# Swaps in a minibinder against competence transcription factor

The target is competence transcription factor (CTF) from Sporolactobacillus.

Target sequence: MKTEKNYIIRPETMALVPCELSDGGRGTLVIEESAQRYIKALPKAIVAQSCGYYGSTYSGRKKVAVEMGYKSMPPICVCGELGIVFLSSMTERSDTCAWLSFSHVRQWSDNEQKGSVAVMLSRGKHIELPMHARPFGGRVMRAMQYAHQLRERMTVYDDAESSKTNDEPKRFGFKENGTFYIVDSVREDE

Starting binder: MAEELEKLLKELQSKADSEMIKLIVRYFFTILKDIKEKGDEDNEESKEELSQAIQIAKSLLKNM

This is the structural model for those sequences.
Amino acid sequence: MKTEKNYIIRPETMALVPCELSDGGRGTLVIEESAQRYIKALPKAIVAQSCGYYGSTYSGRKKVAVEMGYKSMPPICVCGELGIVFLSSMTERSDTCAWLSFSHVRQWSDNEQKGSVAVMLSRGKHIELPMHARPFGGRVMRAMQYAHQLRERMTVYDDAESSKTNDEPKRFGFKENGTFYIVDSVREDE
Amino acid sequence: MAEELEKLLKELQSKADSEMIKLIVRYFFTILKDIKEKGDEDNEESKEELSQAIQIAKSLLKNM
């Protein structure tokens, strides 16, 4: 299959995983809800290009997140109107840094034998990251708070809509020993 | 650090009126419990986790 050079993050985009392409160059495995794609651009470049497409800049989004208190490895709002917020697995300077869509993270737990975190995304897709579940969960909580704070800024002048309290159909839950999951509003967890 | 986080989480828990805040509070209580049970409080990695949790908890309280 062809390796594309350009990619714009969209609501179904779940993860940007750095990889080696078949020609030996570096690129990104893009994981979508229903497909996977190989892109001839690094994950951070895709995030930055996508910020530009939606009318912002990576540096501007990063500056705002740092000013809001997310000083190390801040989450990045790619598109506030679509609710697209990405979190990084480690420093953005690392060749192994992956980027994940906050809204698609469903469950995570330690793989103690490998010293890694197993992450379940939407549609039952899985990735594994070289970090532990506790710090990973912290990244998810930071992204959640960040996304909430941005939404509050956008709706402070628009009280006519019923968005003051979160009425989203999804909720986070967790079990003891570091297993965390996201459930729909329906009663299916147990 | 652990005592400070616990006090902040209890205050958040008593004031929480959104499911997001309740989830964050539950998560950090679980992390705090795990750190204490494993005796990790003096571990540098755990100290960083606690510091970040404290920052998040303080930010949530400020915006309430």
């Amino acid at each position: 299959m062809k390796t594309e050079k350009n990619y714009i993050i969209r609501p179904e985009t779940m993860a940007l995983v750095p990889c080696e392409l078949s020609d030996g160059g570096r690129g990104t495995l893009v994981i979508e809800e229903s497909a996977q794609r190989y892109i001839k651009a690094l994950p951070k470049a895709i995030v930055a290009q996508s910020c530009g497409y939606y009318g912002s800049t990576y540096s501007g989004r990063k500056k705002v997140a740092v000013e809001m208190g997310y000083k190390s490895m801040p989450p990045i709002c790619v598109c506030g109107e679509l609710g697209i917020v990405f979190l990084s697995s480690m420093t953005e300077r690392s060749d192994t840094c992956a980027w994940l869509s906050f809204s698609h993270v469903r469950q995570w737990s330690d793989n103690e034998q490998k010293g890694s975190v197993a992450v379940m995304l939407s549609r039952g897709k899985h990735i594994e990251l070289p970090m532990h579940a506790r710090p990973f969960g912290g990244r998810v909580m930071r992204a959640m708070q960040y996304a909430h704070q941005l939404r509050e800024r956008m709706t402070v002048y628009d009280d006519a809509e019923s968005s003051k309290t979160n009425d989203e159909p999804k909720r986070f839950g967790f079990k003891e020993n570091g297993t965390f999951y996201i459930v729909d509003s329906v009663r299916e967890d147990e | 650090m652990a005592e400070e986080l616990e006090k902040l989480l209890k205050e958040l828990q008593s004031k929480a009126d959104s499911e997001m805040i309740k989830l964050i509070v539950r998560y950090f209580f679980t992390i705090l419990k795990d750190i204490k049970e494993k005796g990790d409080e003096d571990n540098e990695e755990s100290k960083e986790e606690l510091s970040q949790a404290i920052q998040i908890a303080k930010s949530l309280l400020k915006n309430m």

Structures and effects on binding are all computed rather than measured, and reflect how a prediction model judges each interface.

## Trial 1: E to R at position 19, M to N at 20, L to A at 23, E to M at 49

In the binder's second helix, E19 has no steady partner, M20 rests against target M144 and H148, and L23 meets target M144 and F172. In its third helix, E49 lies against target R134 and P135, forming a salt bridge with the arginine.

These swaps are expected to hurt, so the starting design remains the running best. The model cannot place the variant reliably. Losing hydrophobic bulk and a charge pair together may be the cause.

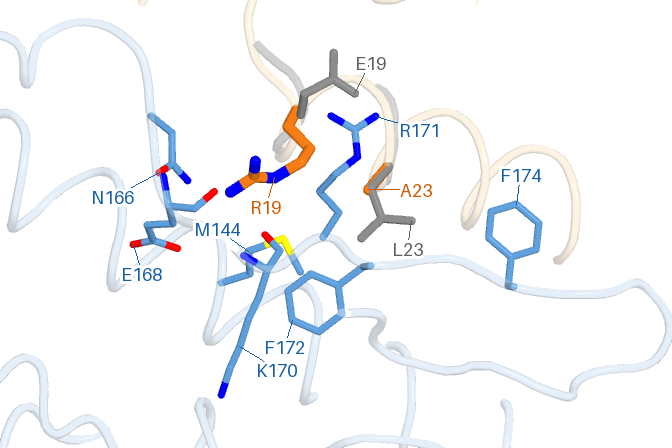
L to A at position 23 and E to R at 19, overlaid on the earlier pose near target M144 and F172, with old side chains gray, new ones orange and target residues blue. The close-ups each come from a single predicted structure, whose polar contacts are dashed; the text follows the consensus of the predictions, so the two can differ.

## Trial 2: M to I at position 20, T to M at 30, D to N at 34, S to N at 46

Binder M20 touches target M144 and H148, and T30 touches target F174. Binder D34 and S46 both hold target R134, by a salt bridge and a hydrogen bond respectively.

Binding is predicted to weaken, and the swaps are dropped. No dependable pose emerges, though neutralizing an acid beside the arginine could contribute.

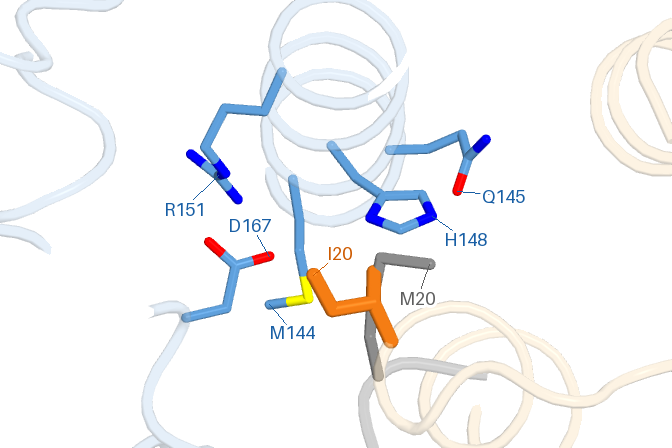
M to I at position 20, beside target M144, Q145 and H148.

## Trial 3: E to L at position 19, I to A at 35, L to R at 60

Binder E19 makes no lasting contact, I35 leans on target R134, and L60 lies along target Q145.

By the model, this variant is less likely to bind, and the starting design stays. Its placement is uncertain. Alanine offers less surface to the target arginine's long stem, which is one possible cost.

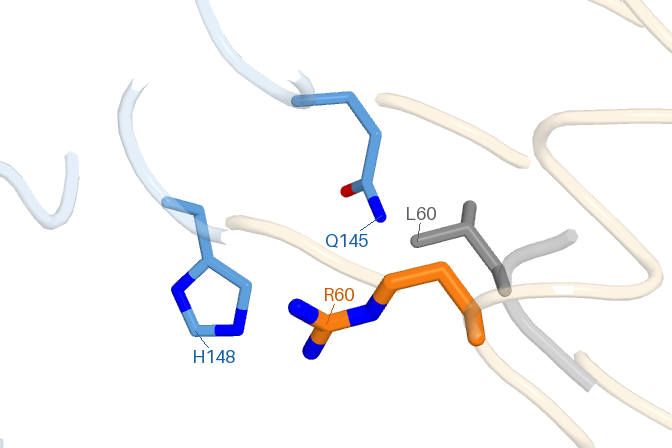
L to R at position 60, near target Q145 and H148.

## Trial 4: I to L at position 24, K to E at 33, E to N at 45

Binder I24 sits against target M141. K33 has no regular partner, and E45 only grazes target H132 and P135.

The set is expected to hurt and is left behind. The model finds no convincing arrangement, and the few contacts involved do not explain why.

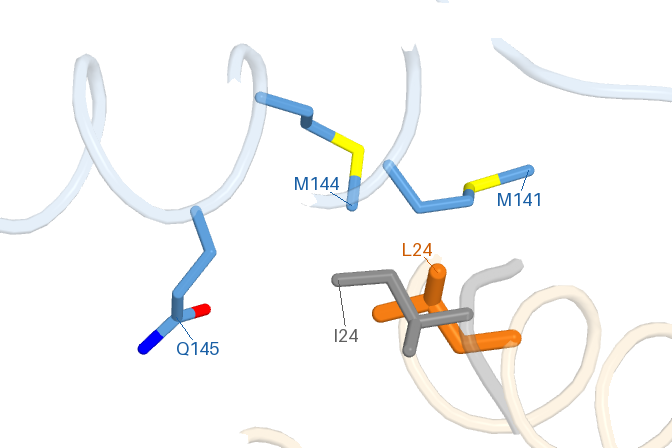
I to L at position 24, with target M141, M144 and Q145.

## Trial 5: I to V at position 24, F to L at 28, I to R at 31

Binder I24 and F28 both cover target M141, while I31 touches target R134.

Predicted binding falls sharply, so the running best is unchanged. With no trustworthy pose, the reasons are guesses: two smaller side chains may leave the methionine exposed, and binder R31 may repel target R134.

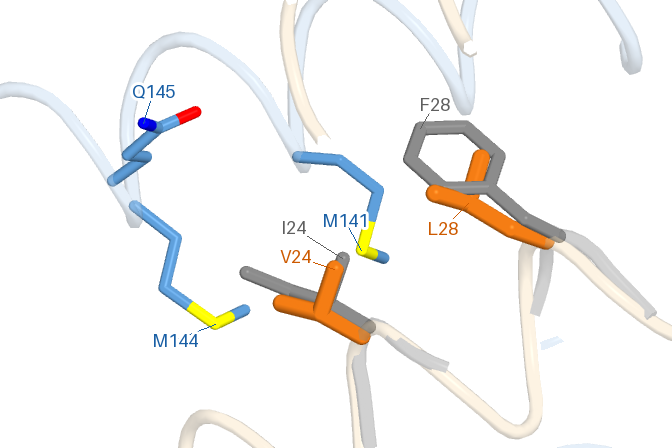
I to V at position 24 and F to L at 28, laid onto the earlier pose by target M141 and M144.

## Trial 6: E to A at position 19, M to E at 20, E to L at 49, Q to F at 52

Binder E19 is free of steady contacts, and M20 meets target M144 and H148. Binder E49 pairs with target R134, and Q52 brushes target R142.

The model rates this variant less likely to bind, and it is discarded. Its position is unresolved. Putting charge on a hydrophobic contact while removing it from a salt bridge plausibly suits neither site.

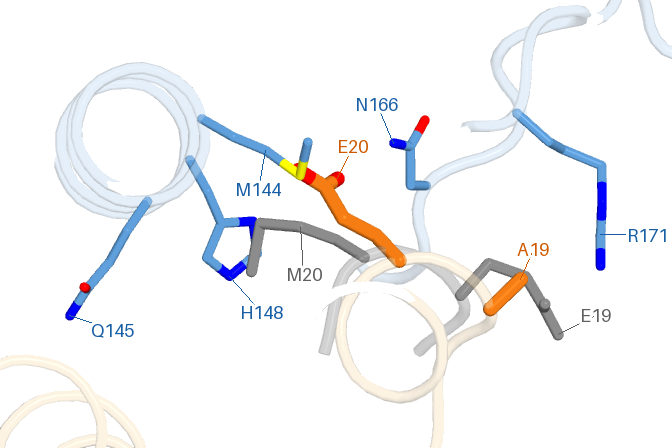
M to E at position 20 and E to A at 19, overlaid on the earlier pose near target M144 and H148.

## Trial 7: L to F at position 23, Y to F at 27, Q to F at 55

Binder L23 touches target M144 and F172. Y27 lies over target G137, M141 and F180 and hydrogen-bonds to the backbone of target R134 and G138. In the third helix, binder Q55 skims target G69.

The trio is predicted to strengthen binding greatly and becomes the running best. Binder F23 keeps the leucine's partners and adds target W108, M141, G173, F180 and I182. F27 gives up the hydrogen bonds but covers target G137, G138, M141 and F180, while F55 reaches target M68, G69 and Y70. Binder M20 also gains target F172, and R26 gains target F180.

The rings probably fill hydrophobic space better, and the target's glycines, lacking side chains, let them come close. No single swap can be given the credit.

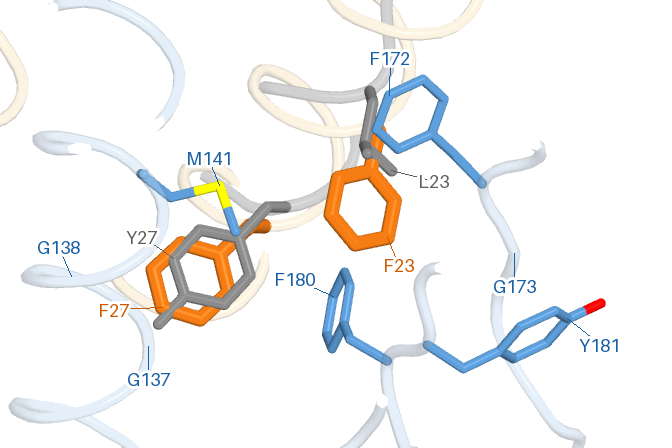
L to F at position 23 and Y to F at 27, among target G137, G138, M141, F172 and F180.

## Trial 8: D to E at position 17, D to E at 40, N to Q at 63

In the running best, the binder's loop residues D17 and D40 have no steady target contact. N63, at the end of the third helix, just reaches target Q145.

Lengthening all three by one carbon is expected to help, and the swaps carry forward. Binder E40 forms a salt bridge with target R134, and Q63 hydrogen-bonds to target Q145 and H148, while E17 remains unpaired. Elsewhere, binder I56 gains target Y70 and F23 loses target G173. The extra reach likely brings the polar groups within bonding distance.

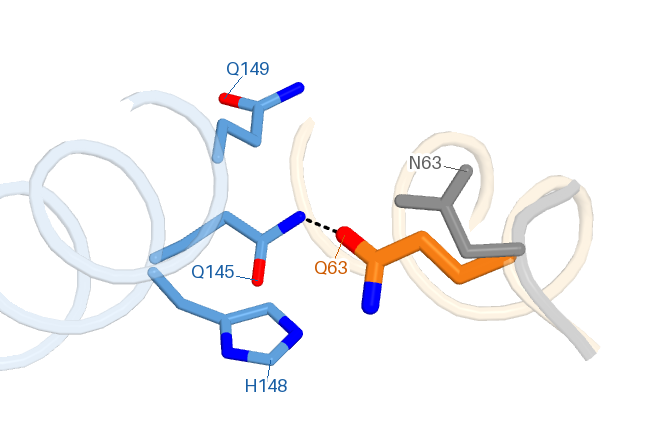
N to Q at position 63, facing target Q145, H148 and Q149.

## Trial 9: I to Q at position 24, T to K at 30, I to V at 31, Q to N at 52

Binder I24 now contacts target M141 and M144, T30 target F180, and I31 target R134. Binder Q52 lies against target R142 and hydrogen-bonds to it.

This variant is more likely to bind, by the model, and takes over as the running best. Binder Q24, V31 and N52 keep their predecessors' partners, K30 spans target F174 and F180, and I56 loses target Y70. Lysine's long carbon stem may suit the two rings, but such similar contacts explain little of the gain.

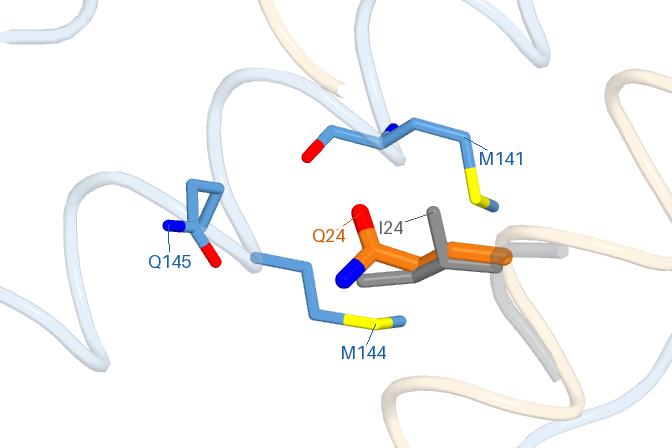
I to Q at position 24, alongside target M141, M144 and Q145.

## Trial 10: M to Q at position 20, F to Q at 23, Q to M at 24, I to P at 56

Binder M20 meets target M144, H148 and F172, next to the hydrophobic pocket holding F23. Binder Q24 touches target M141 and M144, and I56 touches target R142 and Q145.

The swaps are expected to hurt badly and are not kept. The model cannot settle on a pose. Polar amides probably fit the hydrophobic patch poorly, and proline may disrupt the binder's third helix.

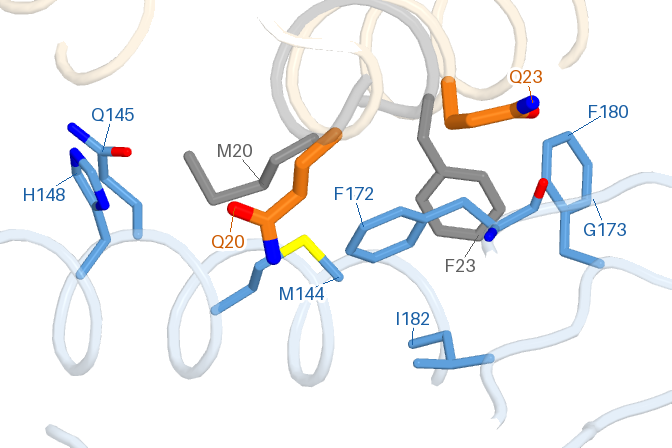
F to Q at position 23 and M to Q at 20, laid onto the earlier pose near target M144, F172 and F180.

## Trial 11: F to Y at position 27, E to R at 45, E to F at 49, L to R at 60

Binder F27 covers target G137, G138, M141 and F180. E45 has no stable partner, E49 pairs with target R134, and L60 rests on target Q145.

A large loss of binding is predicted, leaving the running best in place. No reliable complex forms in the model. Removing two acids and adding two arginines may make the binder less welcome near target R134 and R142.

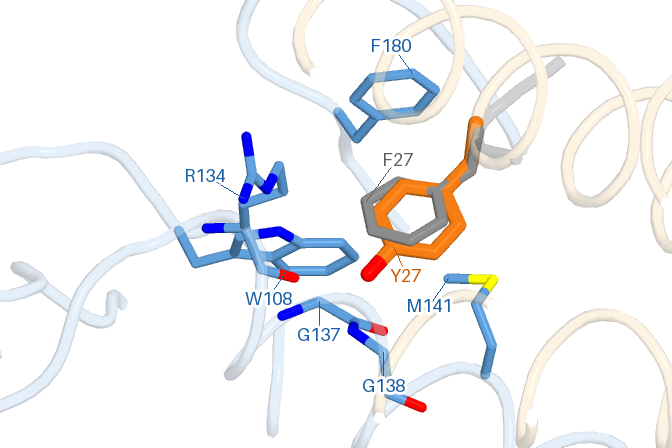
F to Y at position 27, overlaid on the earlier pose by target R134, G137, G138 and M141.

## Trial 12: F to Y at position 23, I to N at 35, E to L at 45

Binder F23 nestles among target residues including W108, M141, F172 and I182. I35 touches target R134, and E45 touches nothing consistently.

The variant is far less likely to bind, by the model, and is set aside. Its docking is unclear. A hydroxyl buried without a partner could be costly, although the other swaps may share the blame.

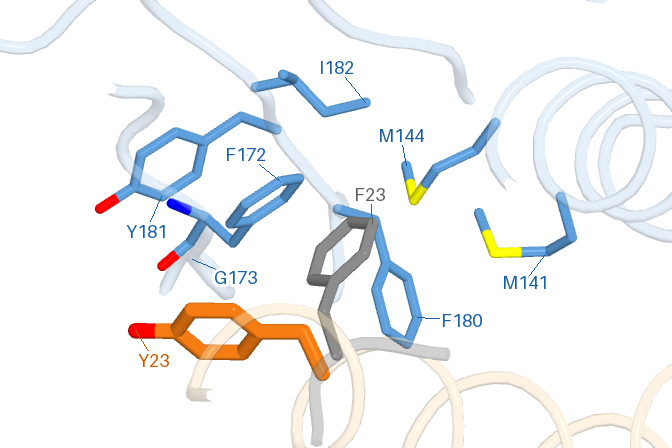
F to Y at position 23, laid onto the earlier pose among target M141, F172, F180 and I182.

## Trial 13: V to I at position 31, E to S at 45, E to D at 49, L to R at 60

Binder V31 and E49 flank target R134, with E49 also touching target P135. E45 is unengaged, and L60 meets target Q145.

Together these are predicted to weaken binding considerably, so none is retained. Binder I31 still touches target R134 and S45 grazes it. D49 keeps the salt bridge but loses the snug fit against target R134 and P135. Binder R60 hydrogen-bonds to target Q145 and H148 while Q63 loses those bonds, suggesting that the arginine merely displaces a neighbor.

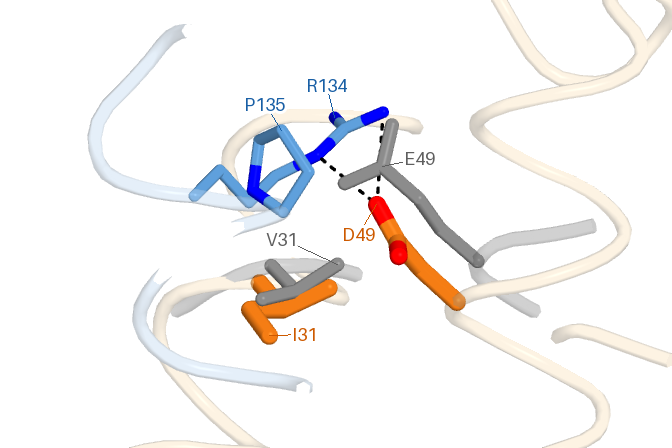
E to D at position 49 and V to I at 31, beside target R134 and P135.

## Trial 14: I to V at position 35, I to M at 56, S to T at 59

Binder I35 contacts target R134, and I56 contacts target R142 and Q145. Binder S59 hydrogen-bonds to target Q145 and Q149.

These conservative swaps are expected to hurt, and the running best stands. Binder M56 adds target M141, but V35 hardly reaches target R134, T59 loses both hydrogen bonds, and Q63 loses its bond to target H148. Threonine's extra methyl may misalign this polar network.

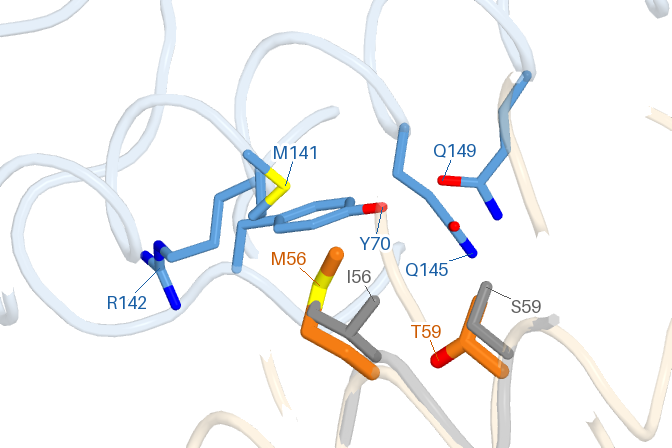
I to M at position 56 and S to T at 59, with target M141, R142, Q145 and Q149.

## Trial 15: M to D at position 20, F to Y at 27, V to Q at 31, Q to Y at 63

Binder M20 lies against target M144, H148 and F172, F27 over target G137 and G138, and V31 against target R134. Binder Q63 bonds to target Q145 and H148.

The model predicts much weaker binding, and the swaps are dropped. Binder Y27 regains its backbone hydrogen bonds and Q31 retains target R134. However, D20 only brushes target K170 and F172, Y63 trades its bonds for contact with target Q149, and F23 loses target F180 and I182. Restored hydrogen bonds apparently cannot offset the losses.

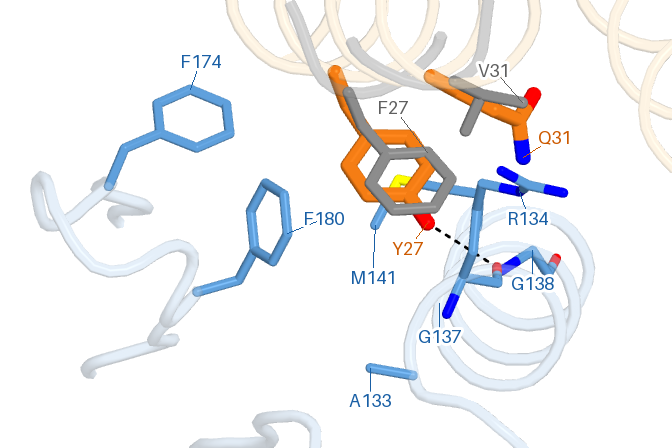
F to Y at position 27 and V to Q at 31, near target R134, G137, G138 and F180.

## Trial 16: F to L at position 23, Q to R at 24, F to L at 28, V to I at 31

Binder F23 fills the hydrophobic pocket, Q24 and F28 both meet target M141, and V31 meets target R134.

This set is expected to hurt greatly and goes no further. Binder L23 makes only glancing contact with target R171 and F172, and M20 loses target M144 and F172. Binder R24, L28 and I31 keep their partners, with R24 adding a hydrogen bond to target Q145. The vacated pocket is the likeliest cause.

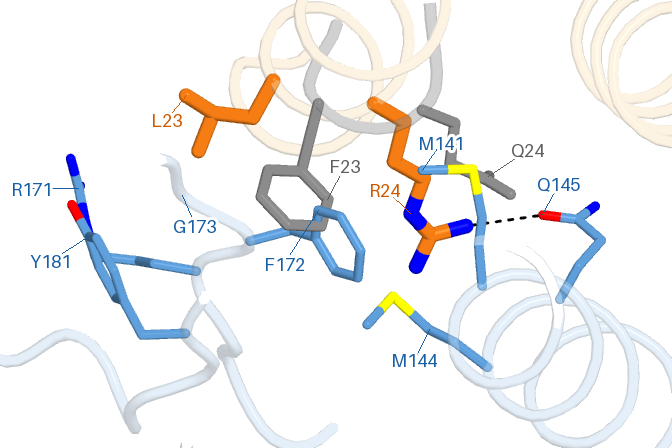
F to L at position 23 and Q to R at 24, by target M141, Q145, R171 and F172.

## Trial 17: M to F at position 20, E to L at 45, N to H at 52, F to M at 55

Binder M20 spans target M144, H148 and F172, while E45 has no fixed partner. N52 bonds to target R142, and F55 covers target G69 and Y70.

By the model, binding becomes much less likely, so the running best holds. Binder F20 keeps only target M144, M55 keeps only target Y70, H52 loses the hydrogen bond, and L45 stays unengaged. Binder F23 also loses target F180 and I182, perhaps because a rigid ring at 20 shifts the helix.

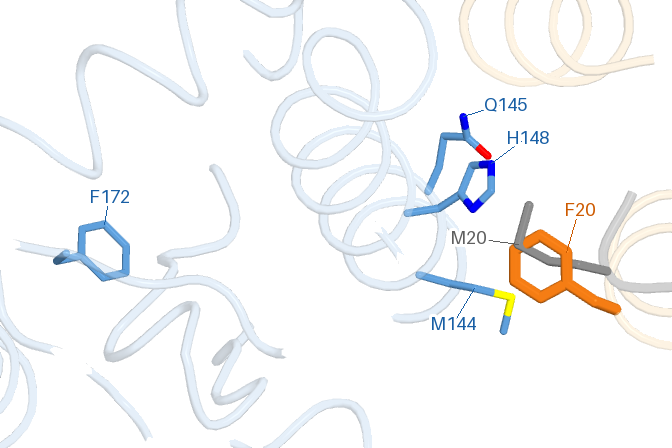
M to F at position 20, with target M144, H148 and F172.

## Trial 18: D to T at position 34, E to Y at 49, S to M at 59, L to V at 60

Binder D34 now only grazes target R134, whereas E49 forms a salt bridge with it. Binder S59 bonds to target Q145 and Q149, and L60 touches target Q145.

The swaps are predicted to weaken binding markedly and are not adopted. Binder T34 and Y49 make only faint contact. M59 and V60 still touch target Q145, but the hydrogen bonds from binder positions 59 and 63 disappear. Nonpolar contact seems a poor substitute for the lost polar pairings.

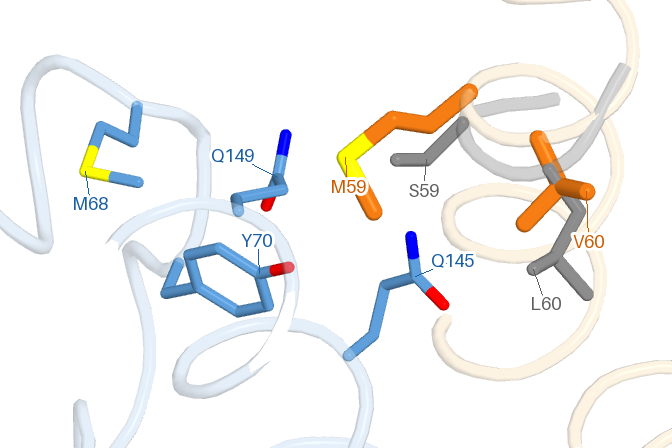
S to M at position 59 and L to V at 60, near target Y70, Q145 and Q149.

## What the predictions favor

The best design overall carries the swaps from trials 7, 8 and 9. It is predicted to bind far better than the start, with a confidently modelled interface.

Final binder: MAEELEKLLKELQSKAESEMIKFQVRFFFKVLKDIKEKGEEDNEESKEELSNAIFIAKSLLKQM

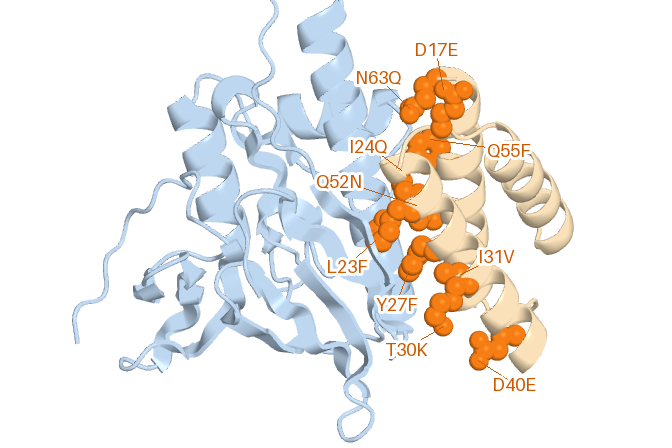
The final complex, with the target pale blue, the binder pale orange and side chains that differ from the start shown as orange spheres.

Because swaps always come in groups, preferences at single positions are inferences. The predictions favor a hydrophobic center, with binder F23 in the pocket around target W108, M141, F172, F180 and I182, and binder F27 over target G137 and G138. Flexible M20 and aromatic F28 border this center on the binder, R26 and K30 lie across target F174 and F180, and F55 covers target G69 and Y70.

Around the center, the model favors polar side chains of the right length. Target R134 takes the binder's E40 and E49, with nonpolar support from V31 and I35. Target R142 takes binder N52, and target Q145, H148 and Q149 pair with binder S59 and Q63.

The predictions argue against smaller or more polar residues at binder position 23, tyrosine in place of F27, and replacing M20 or E49. They also disfavor bulkier side chains at 59, arginine at 60 and proline within the third helix.